# Recognition of ribonuclease VapC by a helical minibinder

A phenylalanine on a loop of the bacterial ribonuclease VapC was the landmark of this site, with residues from two helices of a 93-residue minibinder gathered around it. All structures and binding effects described here came from computed predictions rather than measurements.

Target sequence: MILVDSSVWIDYFRSADTPQVALLDSLFGRSPIAVGDLIAAEVLQGIRDDREYKLVKKTLEAFDHIDLAGYALAVRASENYRALRAKGVTIRKTIDTLIATRCIEDDLTLLHADRDFHPFTEYLGLKVAYSET

Starting binder: GVRGLMREIARQVIAALEFLRRNAEDPDALIPAMYFRGMMLIKREAKELGMSEEELEEAIEKWYEVFDEYEERKNGKNDLEIFLEILRRVVRQ

Predicted starting complex, target first:
């Protein structure tokens, strides 16, 4: 199962020509795709046009939904944040720590376009989806 | 021109929908995603063909019209076949 970060969903809905968007598009009908609750909130809150909002919301409804908002995960995410800080890395956004921790704990692969996830791959075993091209 | 672009995009989206019919657990749920794939293809192909901004806007508006017809006709029963029928008509035009 592949969890898709906000960075890739936003680029997808903007029709950006990126390797991550191409990879996401290639997964439809081939691999299970998930969207996190907080990821959906971040994507949807950024849409001003009502027609676009409705279409994006409908599109996200087609995928598996994963909880990123929860006390138990928040505690383990804080432990991962502190472990990275001990290695000299400060993660800027709490949501990235929650996303990465959910993926690590549930053995999910993350599809992202955000460099802030690199330390989780380097130090904490986060699996990341790559285009082989 | 725009007419040729729309035929090509329709062919590509038809192929994608047929793949989903064979492989997806609920292909009807992915029809909105195929709308966004078509939009992405229009923008990419128009750029590769060197089309004007006016031609691109015309193509985008025609793609909206295709999806609006689908939205009017969908019935919760054979939605994939409805969208395929609409796209096949675009290919013939």
């Amino acid at each position: 199962m592949i969890l898709v970060d906000s960075s890739v969903w936003i680029d997808y809905f903007r029709s950006a020509d990126t390797p991550q968007v191409a990879l996401l598009d290639s997964l439809f009908g081939r691999s299970p795709i998930a969207v996190g609750d907080l990821i959906a909130a971040e994507v949807l809150q950024g849409i001003r046009d009502d027609r676009e909002y409705k279409l994006v919301k409908k599109t996200l409804e087609a995928f598996d939904h994963i909880d990123l908002a929860g006390y138990a995960l928040a505690v383990r995410a804080s432990e991962n944040y502190r472990a990275l800080r001990a290695k000299g890395v400060t993660i800027r956004k709490t949501i990235d720590t929650l996303i990465a921790t959910r993926c690590i704990e549930d053995d999910l692969t993350l599809l992202h376009a955000d460099r802030d996830f690199h330390p989780f791959t380097e130090y904490l075993g986060l699996k990341v989806a790559y285009s082989e091209t | 021109g725009v007419r040729g672009l729309m035929r090509e995009i329709a062919r590509q989206v038809i192929a994608a929908l047929e793949f989903l019919r064979r492989n997806a657990e609920d292909p009807d749920a992915l029809i909105p995603a195929m709308y966004f794939r078509g939009m992405m293809l229009i923008k990419r192909e128009a750029k590769e063909l060197g089309m004007s901004e006016e031609e691109l806007e015309e193509a985008i508006e025609k793609w909206y019209e295709v999806f609006d017809e689908y939205e009017e006709r969908k019935n919760g029963k054979n939605d994939l076949e409805i969208f395929l029928e609409i796209l096949r008509r675009v290919v013939r035009q």

That phenylalanine was the target's F28, and the binder's first helix lay against it and its loop neighbours G29 and R30. The second helix made most of the contacts, setting F36 among the target's Y12, F13, L55 and V56 and pairing R37 with the target's D25. The third helix reached the target's R51 and L55. Each trial edited the best design so far, called the current lead, and was judged against it.

## The F28 loop and the hydrophobic pocket

In the first trial, the L20F form was predicted to perform on a par with the starting design. Leucine and phenylalanine at this first-helix position both rested on the target's F28, so the ring found no new partner. Elsewhere, binder M34 and F67 lost their contacts with target F28 and L55, and binder D68 lost its salt bridge to R51. The edit was not kept.

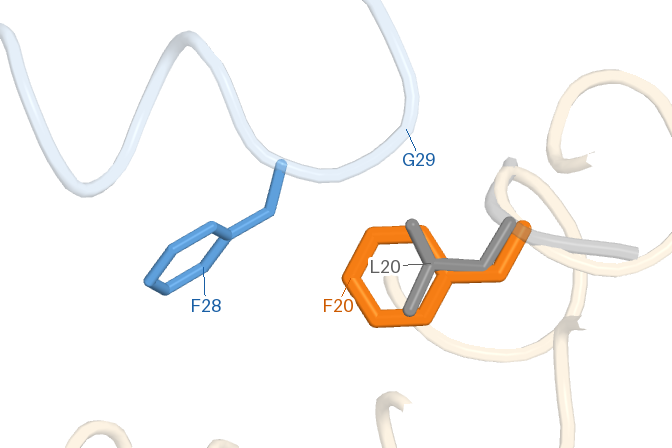
L20F beside target F28 and G29, with the old side chain in gray, the new one in orange and the target's residues in blue. In every panel, a dashed line is a polar contact in that particular model; some don't hold up in repeat predictions, and the text doesn't count them.

When F36W was applied to the second helix, binding was expected to strengthen. Tryptophan kept the phenylalanine's contacts with the target's Y12, F13, L55 and V56, and also reached T59, packing against it and forming a hydrogen bond. The larger ring and its NH donor probably suited a hydrophobic pocket with a hydroxyl at its edge. This design became the current lead.

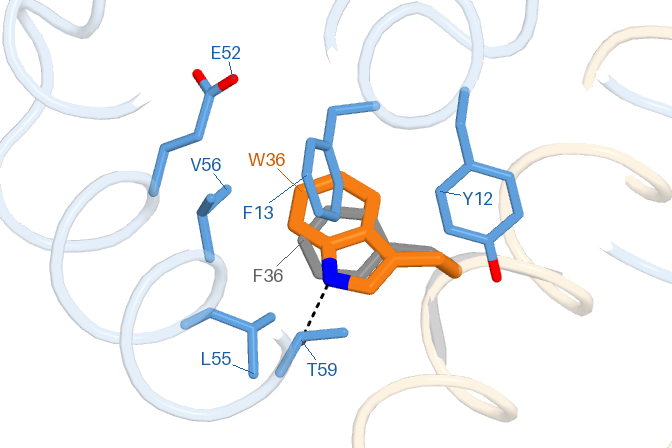
F36W among target Y12, F13, L55, V56 and T59.

For the variant combining W36F and F67R, the predicted outcome was a far looser binder than the current lead. The restored phenylalanine touched the target's Y12 and F13 and made a backbone hydrogen bond to S15, but gave up L55, V56 and T59. On the third helix, R67 still lay on the target's L55 while bringing a positive charge close to its R51.

Binder M39 and K43 gained contacts with target S15 and R14, whereas binder Y64 left R51 and binder E71 lost a salt bridge to K58. Repulsion and a less well filled pocket may both have contributed, and the trial could not separate them. Neither edit was kept.

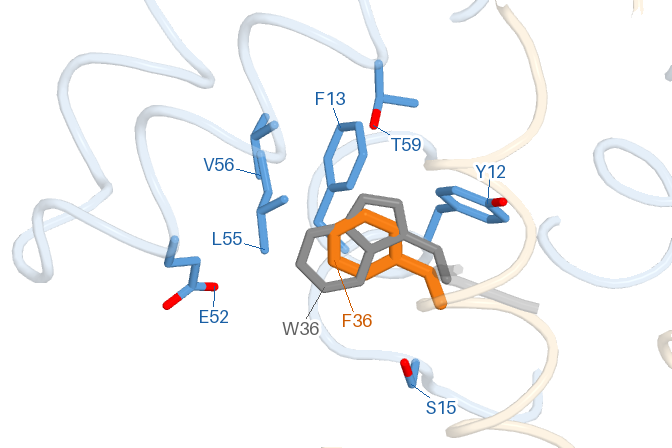
W36F with target Y12, F13, S15, L55, V56 and T59.

## Along the second helix to the aspartates

The set of edits A33I, R37H and Y64Q was computed to underperform the current lead by a wide margin. Isoleucine at binder position 33 kept the target's F28 and reached F63, but the backbone hydrogen bond to Y12 disappeared. Histidine at 37 offered the target's D25 a hydrogen bond in place of arginine's salt bridge and bond to the backbone. Binder Q64 scarcely reached R51, where tyrosine had packed, and binder F19 lost G29. Weaker polar anchoring was a plausible cause, though no single edit could be blamed, and all were discarded.

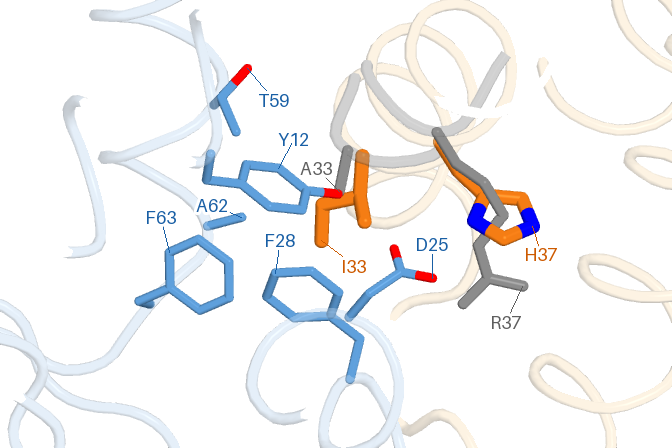
A33I and R37H near target Y12, D25, F28 and F63.

Against the target, the form carrying P32N and W36Y was predicted to perform far worse than the current lead. Binder P32 had rested on the target's K58 and T59, and W36 had filled the pocket. The variant could not be placed reliably on the target, so there were no new contacts to explain the result. The current lead stood.

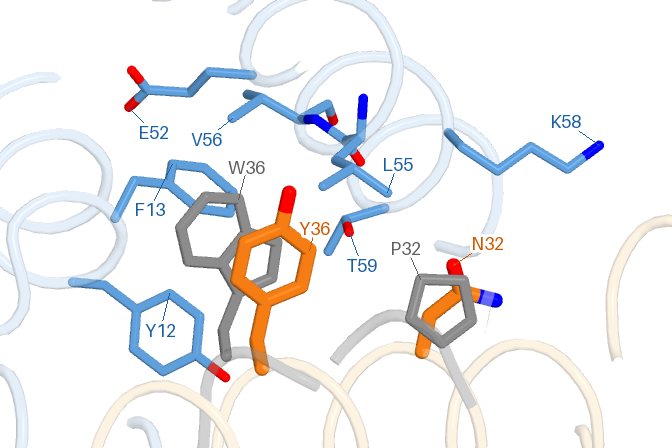
P32N and W36Y with target Y12, F13, L55, V56, K58 and T59.

When M40R and Y64R were applied together, the hold on the target was expected to strengthen. Methionine at binder position 40 had merely leaned on the target's S15 and D25. Arginine packed against S15 and V21 and formed salt bridges with both D17 and D25, a natural match for this acidic patch. On the third helix, R64 kept the tyrosine's contact with the target's R51, although it put like charges side by side. The new salt bridges seemed the likelier source of the gain, but neither edit was tested alone. Both entered the current lead.

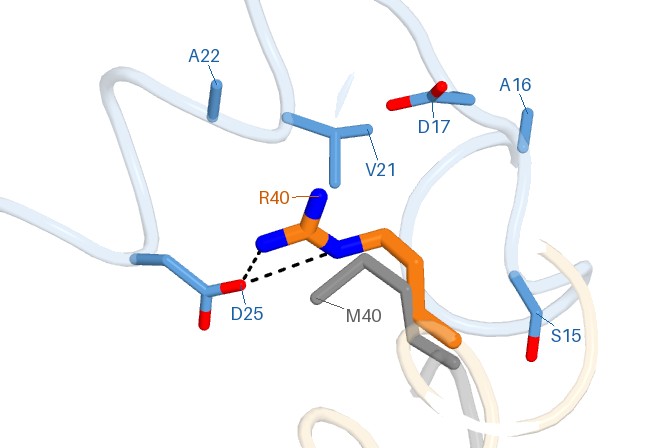
M40R with target S15, A16, D17, V21 and D25.

For variant R37A, the modelled outcome was a looser binder than the current lead. Arginine had packed against the target's D25, paired with its charge and hydrogen-bonded to its backbone, whereas alanine only grazed D25 and Y12. Binder L30 and R64 also lost their packing against F28 and R51. The new R40 apparently had not made R37 redundant, even though they shared an aspartate, and R37 was retained.

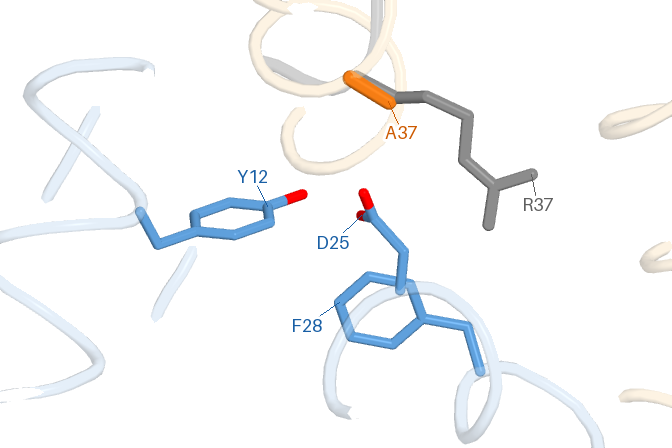
R37A beside target Y12, D25 and F28.

## The aromatic surface around Y12 and F28

The combination of L20F, W36F and F67W was predicted to outperform the current lead. Binder F20 lay on the target's F28 as leucine had, and W67 took over the contact with L55. F36 gave up the target's T59 but held Y12, F13, L55 and V56 and added a backbone hydrogen bond to S15. Binder A33, M39 and R40 gained packing against Y12, S15 and A16 respectively, while binder K43 left S15 and R64 parted from the like-charged R51.

All three edits were carried forward. L20F had been neutral alone, and W36F had belonged to a much poorer variant when paired with arginine at 67. The three rings may together have seated the binder better, but the credit could not be assigned to any one of them.

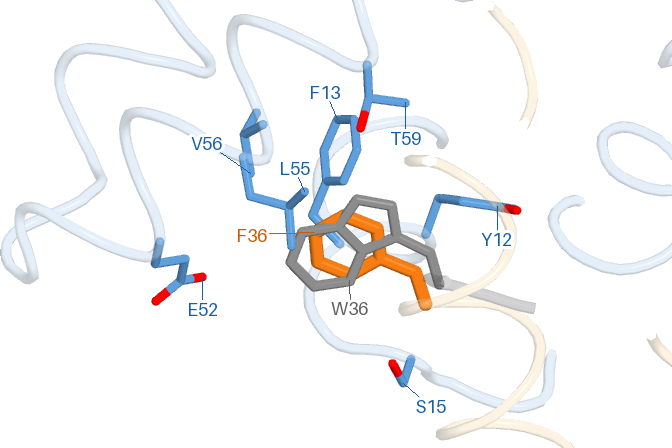
W36F among target Y12, F13, S15, L55, V56 and T59.

Against the target, the A33Y form was computed to perform far worse than the current lead. Tyrosine kept alanine's contacts with the target's Y12 and F28, added W9, F13, T59 and F63, and hydrogen-bonded to the backbone of T59. Its binder neighbours, however, lost ground: P32 left K58, M34 left F28 and F36 left V56. The bulky ring may have wedged the second helix out of its seat, a reading consistent with the earlier variant containing I33. A longer list of contacts did not mean a better predicted fit, and alanine stayed.

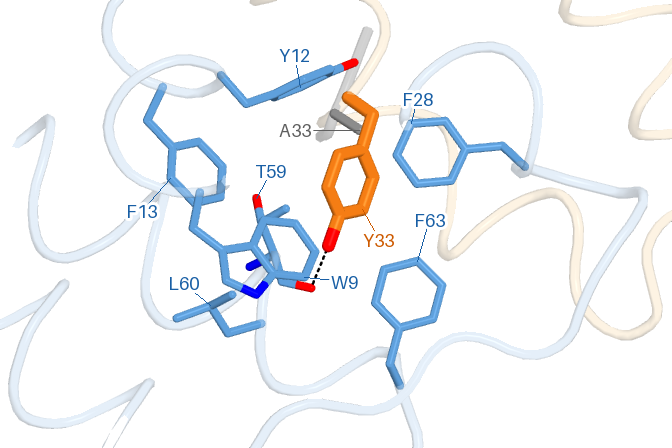
A33Y among target W9, Y12, F13, F28, T59 and F63.

When F19Y was applied to the first helix, binding was expected to persist about unchanged. Phenylalanine had touched the target's G29 and R30, while tyrosine touched only G29. An aromatic ring against the loop seemed sufficient, with no evident benefit from the hydroxyl. The current lead kept F19.

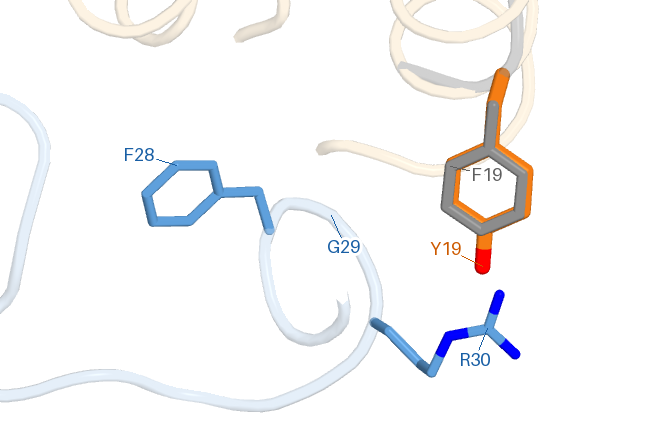
F19Y beside target F28, G29 and R30.

## The acidic patch and the flanking contacts

For the variant carrying Y35V, R37K and R40Y, the predicted outcome was a much looser binder than the current lead. Valine at binder position 35 still touched the target's L55. Lysine at 37 kept the salt bridge to D25 but lost arginine's packing and its hydrogen bond to the backbone. Tyrosine at 40 covered the same target residues as arginine, S15, A16, D17 and V21, yet replaced the salt bridges to D17 and D25 with a hydrogen bond to D17.

Binder L30 and M34 also lost F28 and binder A33 lost its packing on Y12, although binder F20 and K43 picked up G29 and S15. Poorer charge pairing probably contributed, and the edits were dropped together.

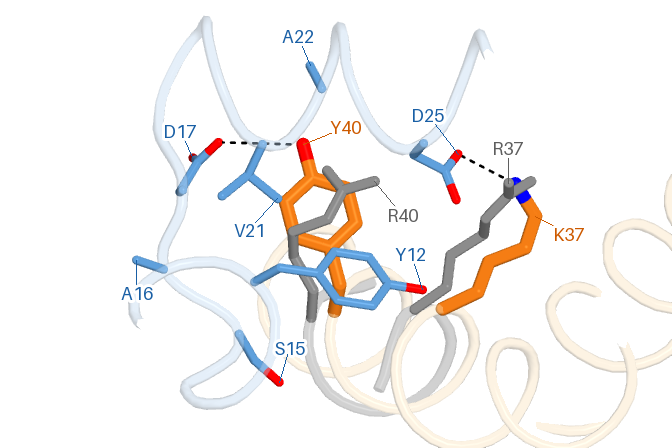
R37K and R40Y with target Y12, S15, D17, V21 and D25.

The pair F20A and N23G, both in the first helix, was modelled to fall far short of the current lead. Alanine only brushed the target's F28 and R30, where phenylalanine had packed on F28. Binder position 23 hardly met the target's G29 before or after. Binder F19, A29 and L30 lost G29, A62 and F63 respectively, while binder K43 reached S15 and R64 returned to R51. Removing the ring probably took away support at the loop, and glycine may also have loosened the helix. Neither edit was adopted.

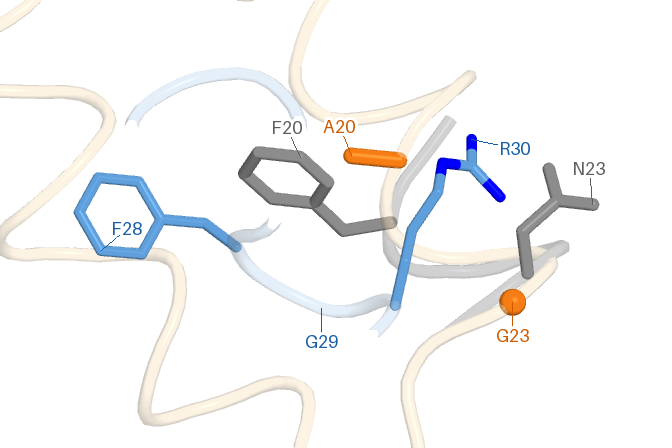
F20A and N23G near target F28, G29 and R30, with the old binder laid onto the new pose.

Against the target, the F19P form was predicted to perform far worse than the current lead. Proline made no lasting contact where phenylalanine had covered the target's G29 and R30. Binder F20 shifted from F28 to G29, and binder A29 and L30 again lost A62 and F63. Since tyrosine had been tolerated here, the likely causes were the missing ring and proline's tendency to disrupt a helix. The edit was rejected.

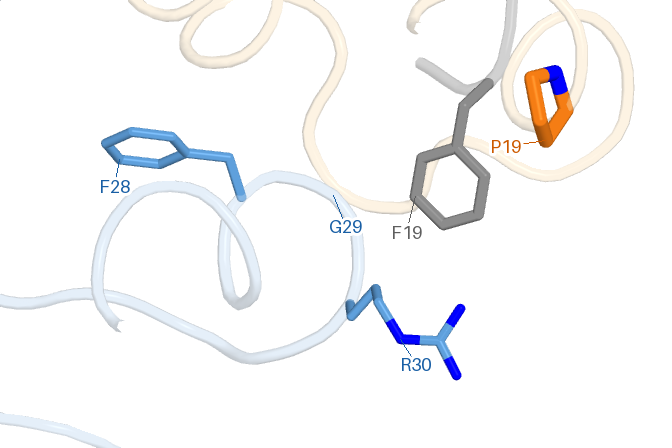
F19P beside target F28, G29 and R30.

When P32Y and L84K were applied, binding was expected to weaken sharply. Tyrosine at binder position 32 kept proline's contacts with the target's K58 and T59 and added L55, but binder F19 lost G29 and binder L30 lost both F28 and F63. Position 84, in the fourth helix, had no stable contact with the target as either residue. The tyrosine may have displaced the helix, or the lysine may have disturbed the binder's own packing. The current lead was unchanged.

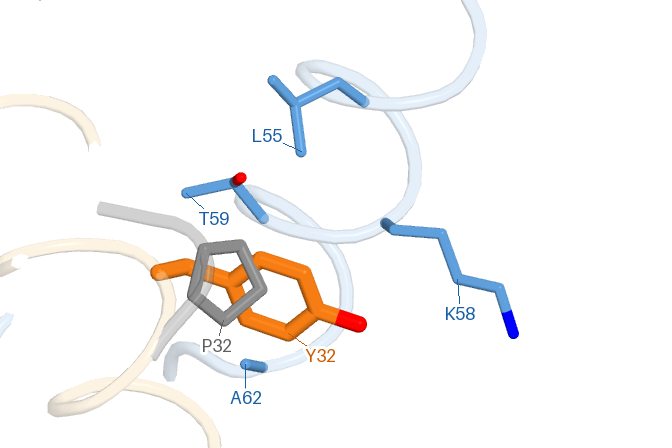
P32Y with target L55, K58, T59 and A62.

For variant R44P, the computed outcome was a far looser binder than the current lead. Arginine at this second-helix position had packed against the target's D17 and formed a salt bridge with it, whereas proline was almost out of reach. The edit removed both a complementary charge and the backbone NH that a helix normally uses, so either loss could have mattered. R44 remained.

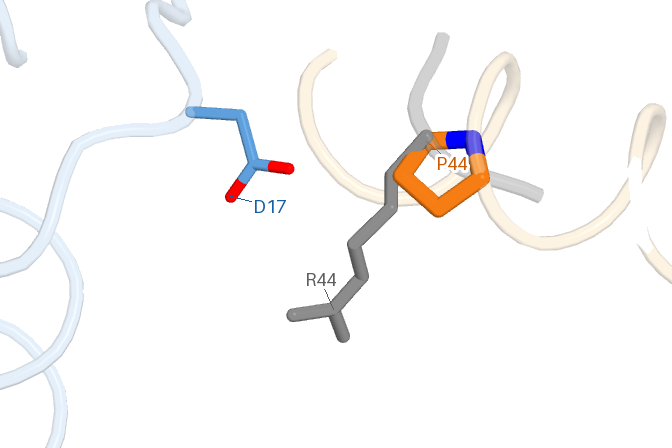
R44P beside target D17.

## The pocket between F13 and V56

The edit F36V was predicted to underperform the current lead by a large margin. Valine still touched the target's Y12, F13 and L55, but lost V56 and the backbone hydrogen bond to S15. Binder L30, A33 and M39 lost packing against F28, Y12 and S15, and although binder F20 gained G29, binder K74 came near the like-charged K58. A short, branched side chain was probably too small for a pocket that had accommodated both phenylalanine and tryptophan. The edit was not kept.

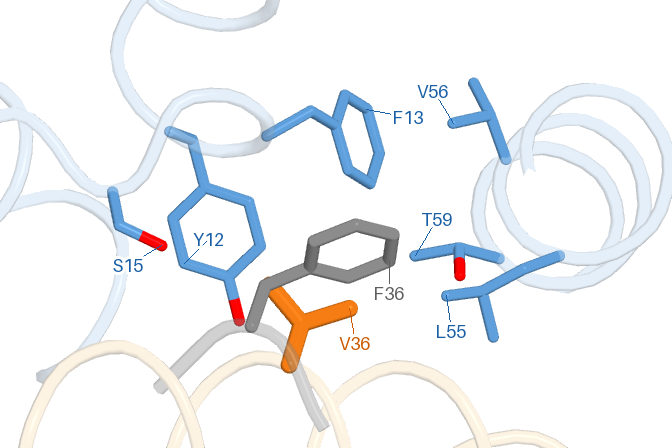
F36V among target Y12, F13, S15, L55 and V56.

## The interface as a whole

The best design was the one produced in the eighth trial. It differed from the start by L20F, M40R, Y64R and F67W, with position 36 back at phenylalanine. It was predicted to bind far better than the starting design, and its interface was modelled with confidence.

Final binder: GVRGLMREIARQVIAALEFFRRNAEDPDALIPAMYFRGMRLIKREAKELGMSEEELEEAIEKWREVWDEYEERKNGKNDLEIFLEILRRVVRQ

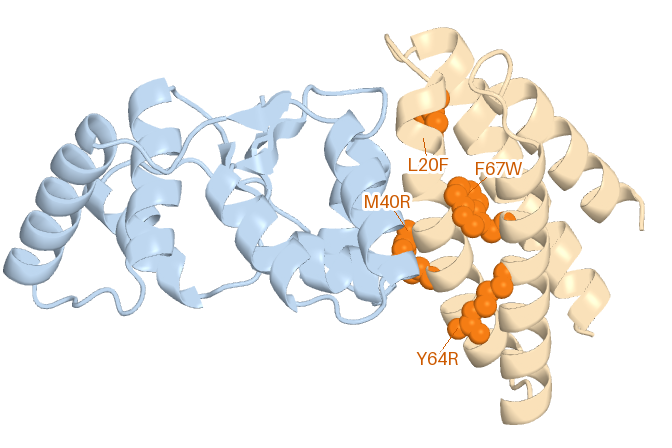
The final complex, with the target in pale blue, the binder in pale orange and the side chains that differ from the start as orange spheres.

The predictions favored a binder whose second helix carried the interface. That meant a large aromatic residue at 36, phenylalanine or tryptophan depending on its companions, for the target's Y12, F13, L55 and V56, together with a small alanine at 33 and arginines at 37, 40 and 44 facing the target's D25 and D17. On the first helix, they favored an aromatic ring at 19 and a sizeable hydrophobic side chain at 20 against the target's F28 loop. On the third, the better designs kept an aromatic residue at 67 over the target's L55.

The predictions argued against bulk at binder position 33, small side chains at 36 or 37, and proline at 19 or 44. Less directly, because the edits came in groups, they also warned against trimming position 20, replacing P32, removing the charge at 40 and placing a positive charge at 67 near the target's R51.